Scientist: The target is the EthD protein from Pseudomonadota: MMIARWTCEAKFGMKSETLALHKEWAEQIGSQTDIDMSKSRIVTGSVGAKEAIIQDEFEIDNLAELDAFFNKIASIKMHADWGKKMGEVIVSGSTYWEVFRVVE

The starting binder is this nanobody: EVQLVESGGGLVQPGRSLTLSCAASGFTPGTAIEGWYRQAPGKQRELVAAIGGDITDYIDSVRGRFTISRDNAKNSIYLQMNSLRPEDTALYYCARLLIPPDSVIPRKYWGQGTQVTVSS

Co-folded model of the target and the binder:
């Protein structure tokens, strides 16, 4: 099993809005994908991590599942509209994807 | 702009090996999932192997026979294909998935494809 994680950094003063957009995404866009959103989570910085960092992650079985997820969200107009809203509240260039293998 | 160029295809006998290469211009390390796809005549294009960071993955029909690898210095990925079978005959494409720095919209870039034919 693997974890796919998307990381962004909220602009100063924009953390609450950024978190709200993450929840909106899960409800409106993530629900249209084959990813089980009940196993997803959103975390944000605390001890040892930047307060402004927000990470959204979910479980995948393989990279083919992640590829299909990216193909799907690219086809959803609501995802593009959400992306424009996100661009106003996060630090430009702060986003990236990572995949982790779960160690049993 | 990312451009992908595949090479290494050809006609080979069953049981032989081929190495496919995909050279990319404009690649930024650490930003992409890269993969090999194939399309046999009359079939849909299918993912064959993918690499992202230190994770590799394969479809069941090629697992144990094919190996995807990456050379960061050459900005290239490879597909080592061993124990080739007639059913591996297809046009092979490399692909790179990027998320541009100021966008959340994934963009997938494709090469033009290289033909692999496995026949006695």
């Amino acid at each position: 099993m693997m974890i796919a994680r998307w990381t962004c950094e909220a602009k100063f003063g924009m953390k609450s809005e950024t978190l709200a957009l993450h929840k909106e995404w899960a409800e409106q866009i993530g629900s249209q994908t084959d990813i089980d959103m009940s196993k997803s989570r959103i975390v944000t910085g605390s001890v040892g991590a930047k307060e402004a960092i927000i990470q959204d992650e979910f479980e995948i079985d393989n990279l083919a599942e992640l590829d299909a997820f990216f193909n799907k969200i690219a086809s959803i107009k609501m995802h593009a509209d959400w992306g424009k809203k996100m661009g106003e509240v996060i630090v430009s260039g702060s986003t990236y994807w990572e995949v982790f293998r779960v160690v049993e | 702009e990312v451009q992908l160029v595949e090479s290494g295809g050809g006609l080979v006998q069953p049981g032989r090996s081929l190495t496919l290469s995909c050279a990319a211009s404009g690649f930024t390390p650490g930003t992409a999932i890269e993969g090999w796809y194939r399309q046999a005549p009359g079939k849909q294009r299918e993912l064959v192997a993918a690499i992202g960071g230190d994770i590799t993955d394969y479809i069941d029909s090629v697992r144990g026979r094919f190996t995807i690898s990456r050379d960061n210095a050459k900005n290239s990925i490879y597909l080592q294909m061993n124990s080739l079978r007639p059913e591996d005959t297809a046009l092979y494409y490399c692909a790179r998935l990027l998320i541009p720095p100021d966008s959340v919209i994934p963009r997938k870039y494709w090469g033009q494809g290289t033909q692999v034919t496995v026949s006695s």

Where do they meet?

Colleague: Numbering each chain sequentially, with no antibody scheme, the site spans the target's helical stretch from L63 to G83 and strand residues including M2, W6, W97 and V99. The binder's CDR2 sits around target L63, while CDR3 covers F70 and reaches W6 and W82. Binder Y37 and K108 make polar contacts with target D67. All the structures and outcomes here are computed predictions, plausible but untested by measurement.

Scientist: Is the replacement G52->L in the binder expected to enhance affinity or reduce it?

Colleague: It is expected to enhance it. Glycine at this CDR2 position only grazes target L63, whereas leucine rests against both L63 and V99, probably filling a hydrophobic space between helix and strand. Binder D54 also gains a salt bridge to target R101, and binder P101 gains backbone hydrogen bonds to target T95. This mutant becomes the incumbent, the best design so far, on which replacements are made and judged.

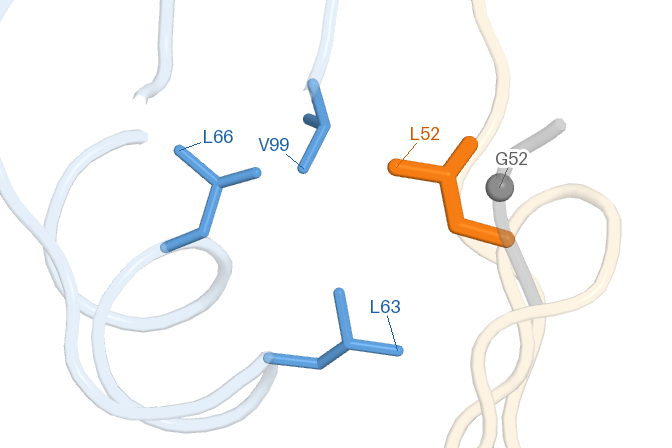
G52->L beside target L63, L66 and V99, with the old residue gray, the new one orange and the target's residues blue. These views use one predicted model apiece and draw its polar contacts as dashes; the discussion ignores those that don't recur across predictions.

Scientist: Does L52->D favour binding or disfavour it?

Colleague: It disfavours it, by prediction. Aspartate hardly reaches target L63 and V99, and the bridge from binder D54 to target R101 disappears. Like glycine, a short charged side chain seems to leave this greasy patch poorly covered. Leucine stays.

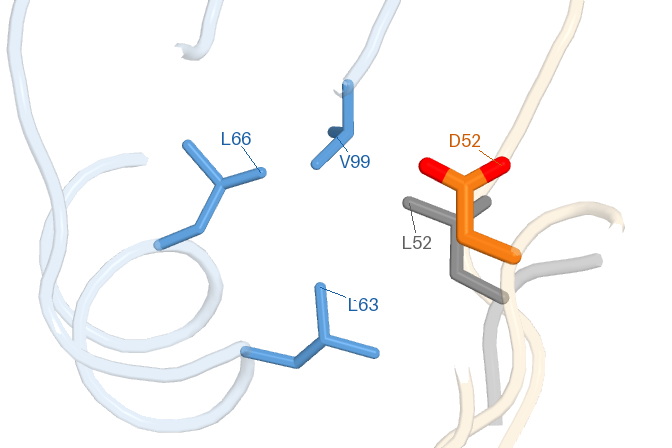
L52->D with target L63, L66 and V99.

Scientist: How does I55->T change affinity for the target?

Colleague: Predicted affinity is about the same. In CDR2, isoleucine lies against target M2, L63 and V99, and the smaller threonine keeps M2 and L63. Target R101 trades its salt bridge with binder D54 for a hydrogen bond to the backbone of binder T56, which may partly compensate. The incumbent keeps I55.

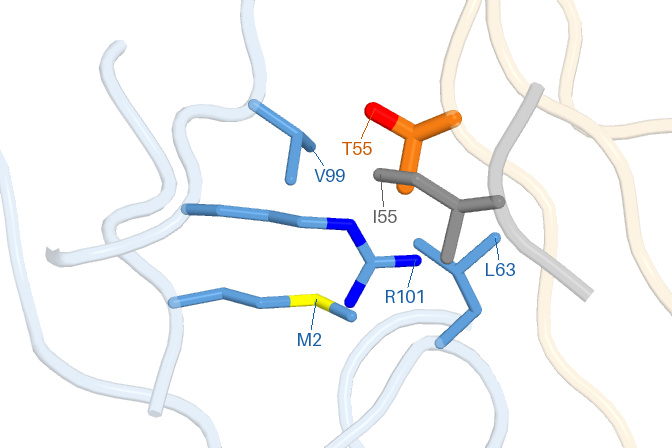
I55->T with target M2, L63, V99 and R101.

Scientist: Does D102->H leave binding intact?

Colleague: No, it is predicted to impair it. This CDR3 aspartate only skims target G93 and T95. With histidine, the backbone hydrogen-bonds to T95, but binder T31 loses its packing and hydrogen bond with target W97. That exchange doesn't clearly explain the decline, and D102 stays.

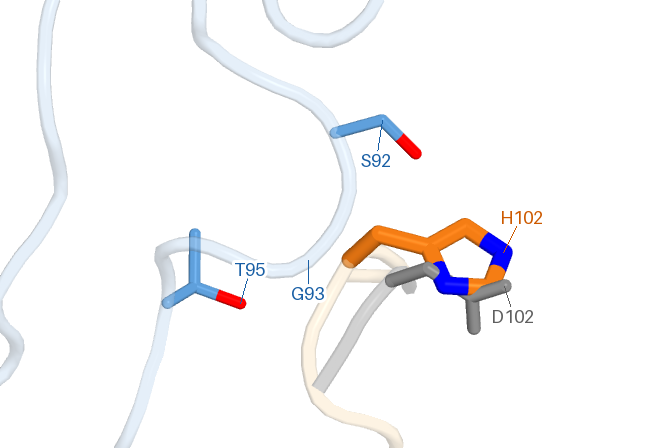
D102->H with target S92, G93 and T95.

Scientist: Should we expect P106->S to enhance affinity or reduce it?

Colleague: We should expect a reduction. The CDR3 proline nestles against target F70, I73 and A74, while serine keeps only faint contact with F70 and A74. Proline's ring probably supplies a nonpolar surface for that helical face, and it may also hold the loop in shape. The incumbent keeps it.

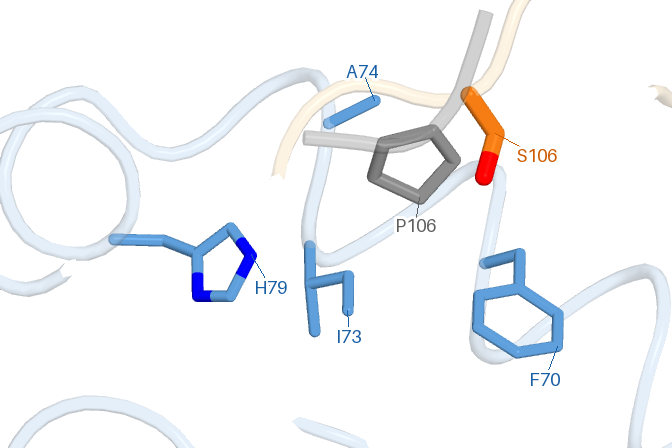
P106->S with target F70, I73, A74 and H79.

Scientist: Is binding favoured or disfavoured by S103->R?

Colleague: Disfavoured, in the model. Serine in CDR3 merely brushes target T95. Arginine reaches target W6, W25, H79, W82 and W97 and forms a salt bridge with target D56, while binder T31 comes away from target W97. Burying a large charged group among aromatic rings may cost more than the new contacts repay, so a busier interface need not be a better one. S103 remains.

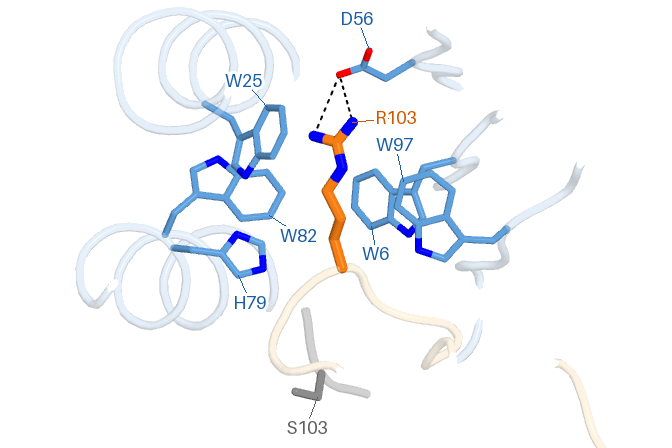
S103->R, with the old binder laid onto the new pose, among target W6, W25, D56, H79, W82 and W97.

Scientist: What does I99->L do to affinity?

Colleague: It is predicted to lower it. Both isomers lie against target F70 and W97 from CDR3, so their partners don't explain the difference. Binder T31 loses its hold on target W97, and binder P101 loses a backbone hydrogen bond to target T95. Perhaps moving the side chain's branch point unsettles the local fit. Isoleucine stays.

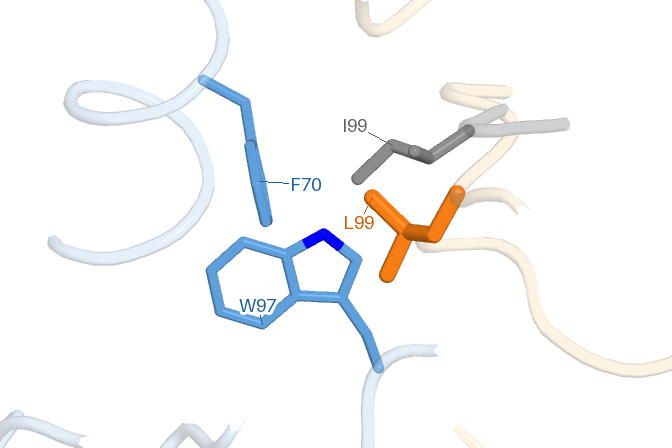
I99->L with target F70 and W97.

Scientist: Is binding left intact by I99->H?

Colleague: No, modelled binding weakens. Histidine gives up isoleucine's packing against target F70 and W97, making only glancing contact with W6, T95 and W97. Binder V104 and I105 pick up contacts, but apparently not enough to compensate. A flat, polar ring seems a poor match here, and with leucine also falling short, shape probably matters as well as hydrophobicity. I99 is kept.

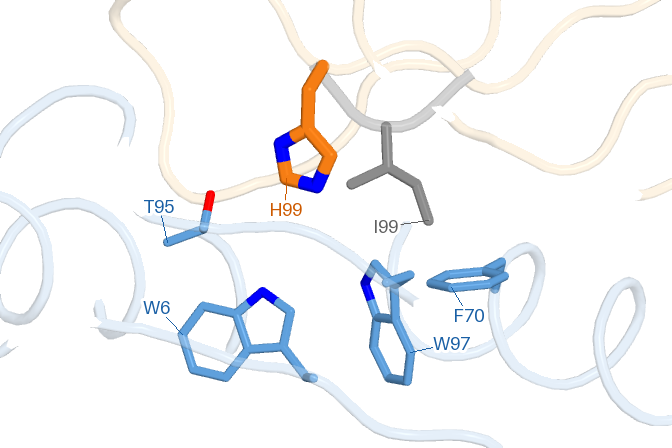
I99->H with target W6, F70, T95 and W97.

Scientist: Is T56->N expected to be affinity-enhancing or affinity-reducing?

Colleague: It is expected to be neither. This CDR2 threonine scarcely meets target L63, and asparagine has no lasting contact with the target. There seems to be little to lose in swapping these small polar side chains, and the incumbent stands.

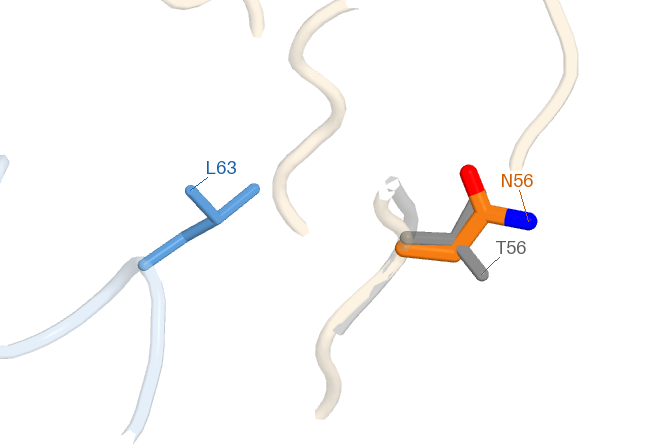
T56->N with target L63.

Scientist: Does I55->F favour binding or disfavour it?

Colleague: Neither, the prediction suggests. Phenylalanine keeps isoleucine's contacts with target M2, L63 and V99 and extends to R101. Binder T31 loses its contacts with target W97, and binder P101 loses a backbone bond to target T95. Since those losses are tolerated here, they are doubtful as the sole explanation for the earlier declines. I55 stays.

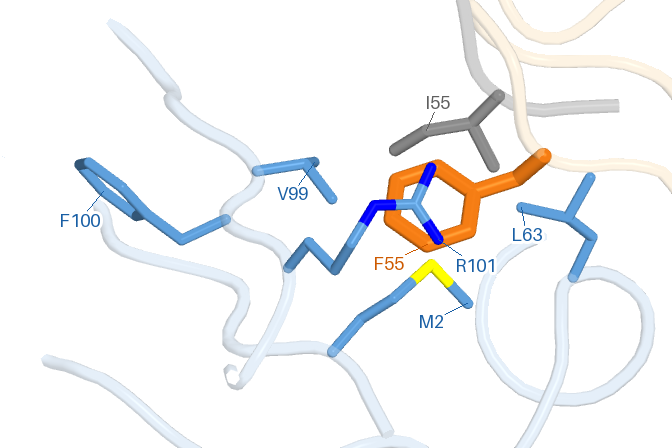
I55->F with target M2, L63, V99, F100 and R101.

Scientist: How does I51->R change affinity?

Colleague: It leaves computed affinity about where it is. Either residue at this CDR2 position makes only marginal contact with target L63, which is probably why such a big change in chemistry matters so little. The incumbent is unchanged.

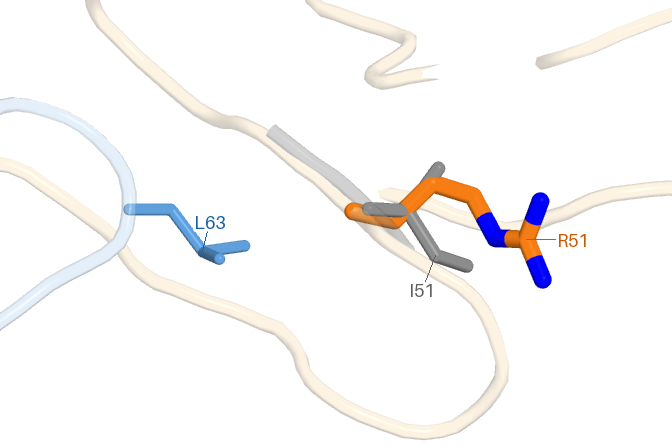
I51->R with target L63.

Scientist: Does I55->L leave binding intact?

Colleague: Yes, predicted binding is essentially untouched. Leucine covers target M2, L63 and V99 as isoleucine does, and adds R101. Threonine, phenylalanine and leucine all fare about as well as isoleucine, so this position appears forgiving despite lying in the interface. The incumbent retains I55.

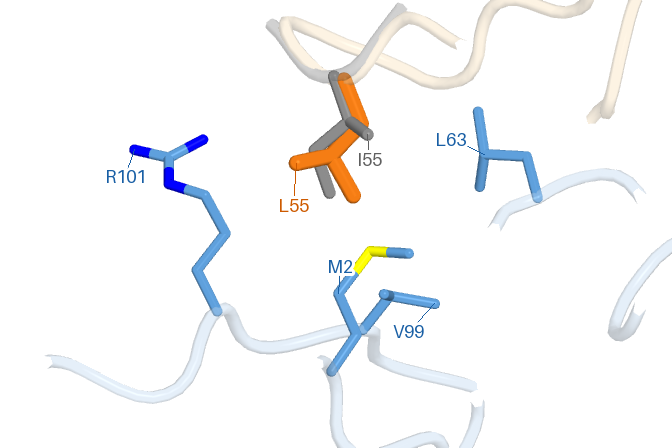
I55->L with target M2, L63, V99 and R101.

Scientist: Would V104->F be expected to enhance affinity or reduce it?

Colleague: Neither is expected. The CDR3 valine sits against target W6, H79 and W82. Phenylalanine retains W6 and W82 and spreads to G83, M86, I90 and T95, and both residues hydrogen-bond to target H79 through their backbone. The site seems to have room for the ring without rewarding it, so valine stays.

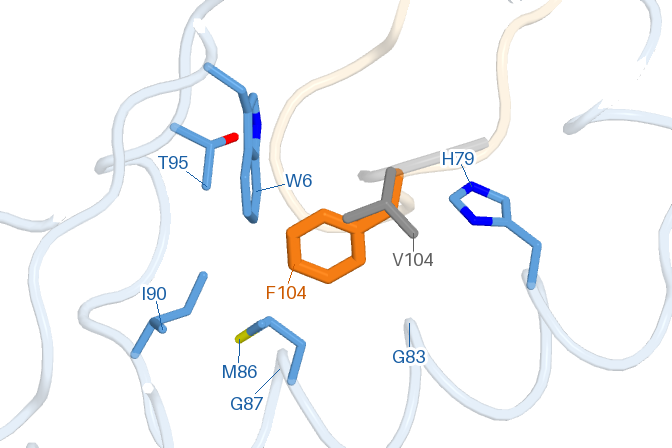
V104->F with target W6, H79, G83, M86, G87, I90 and T95.

Scientist: Does K108->L favour or disfavour binding?

Colleague: It is predicted to disfavour it strongly. This CDR3 lysine forms a salt bridge with target D67 and a hydrogen bond with N71, and leucine's side chain can make neither. The mutant cannot be placed reliably on the target, so its contacts are unknown, but the likely inference is that the lysine helps anchor the complex. K108 is kept.

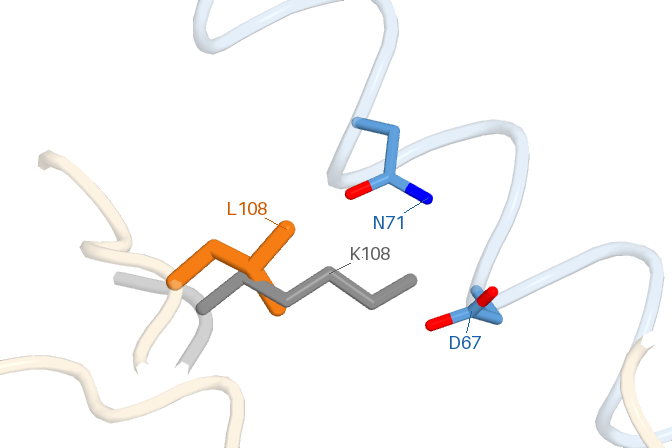
K108->L with target D67 and N71.

Scientist: How does affinity respond to D57->T?

Colleague: It is predicted to rise. Both residues, in CDR2, lie against target N62 and L63 and hydrogen-bond to the L63 backbone, so the local contacts don't explain the gain. A neutral side chain may be easier to bury beside that leucine. Farther off, binder D102 gains hydrogen bonds to target S92 and the G93 backbone, while binder P101 loses its bonds to target T95. This mutant, carrying L52 and T57, becomes the incumbent.

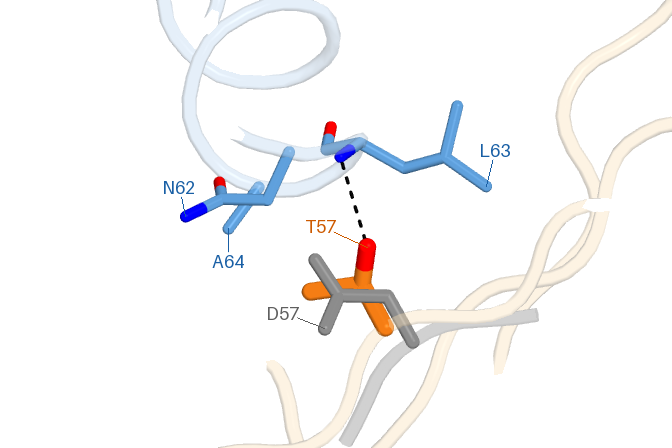
D57->T with target N62, L63 and A64.

Scientist: Does binding stay intact with V104->I?

Colleague: No, it is predicted to suffer. Isoleucine keeps valine's contacts with target W6, W82 and G83 and the backbone hydrogen bond to H79, but trades packing against H79 for M86. Binder D102 also loses its bond to target S92. Bulk alone is an unlikely cause, since phenylalanine is tolerated in the previous incumbent; shape or a shift in the loop may matter more. Valine remains.

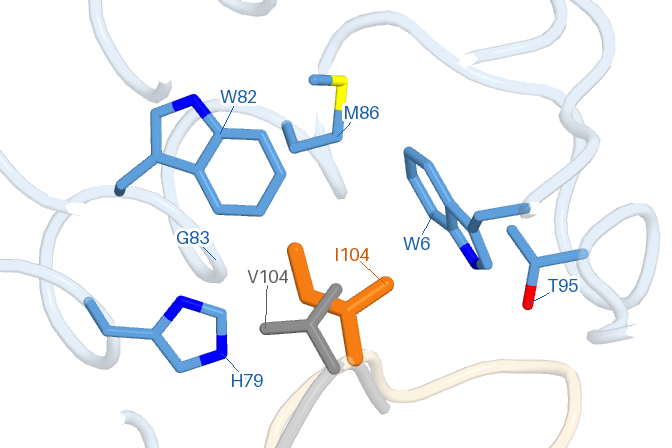
V104->I with target W6, H79, W82, G83, M86 and T95.

Scientist: Is T31->F expected to enhance affinity or reduce it?

Colleague: It is expected to enhance it greatly. In the incumbent, this CDR1 threonine only grazes target W97. Phenylalanine settles against target F70, W97 and V99, with no contact changes elsewhere. Its broad ring probably covers an aromatic and aliphatic patch that threonine is too small and polar to use. This mutant becomes the incumbent.

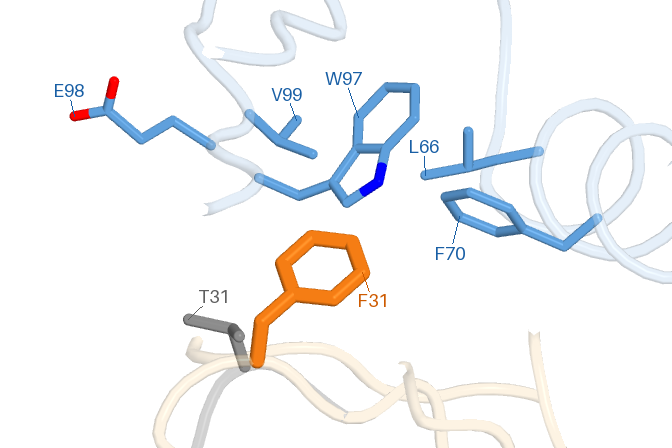
T31->F with target L66, F70, W97, E98 and V99.

Scientist: Which design comes out best overall?

Colleague: The one carrying T31->F + G52->L + D57->T. It is predicted to bind far better than the start, and its interface is modelled with confidence. Its sequence is: EVQLVESGGGLVQPGRSLTLSCAASGFTPGFAIEGWYRQAPGKQRELVAAILGDITTYIDSVRGRFTISRDNAKNSIYLQMNSLRPEDTALYYCARLLIPPDSVIPRKYWGQGTQVTVSS

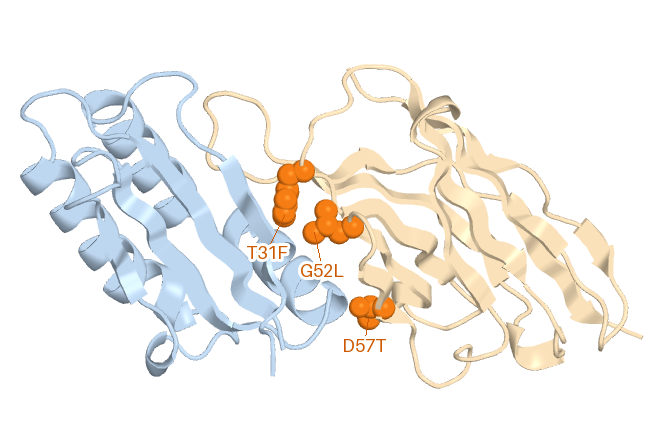
The whole final complex, with the target pale blue, the binder pale orange and the side chains that differ from the start as orange spheres.

Scientist: What does this target want from a binder?

Colleague: The predictions favour hydrophobic cover over target L63, F70, W97 and V99. On the binder, that means an aromatic ring at 31, leucine at 52, isoleucine at 99 and proline at 106. They also favour lysine at binder 108, facing target D67 and N71, and threonine over aspartate at binder 57, beside the backbone of target L63. Valine at binder 104 is enough against target W6 and W82, while binder positions 51, 55 and 56 tolerate the replacements tried without benefiting.

Above all, the predictions argue against trading binder K108 for a nonpolar residue such as leucine. They also disfavour glycine or aspartate at binder 52, leucine or histidine at 99, histidine at 102, arginine at 103, isoleucine at 104 and serine at 106. Added bulk is predicted to pay where a small residue leaves a nonpolar patch uncovered, as at binder 31 and 52, whereas CDR3 gains nothing from the larger side chains tried there.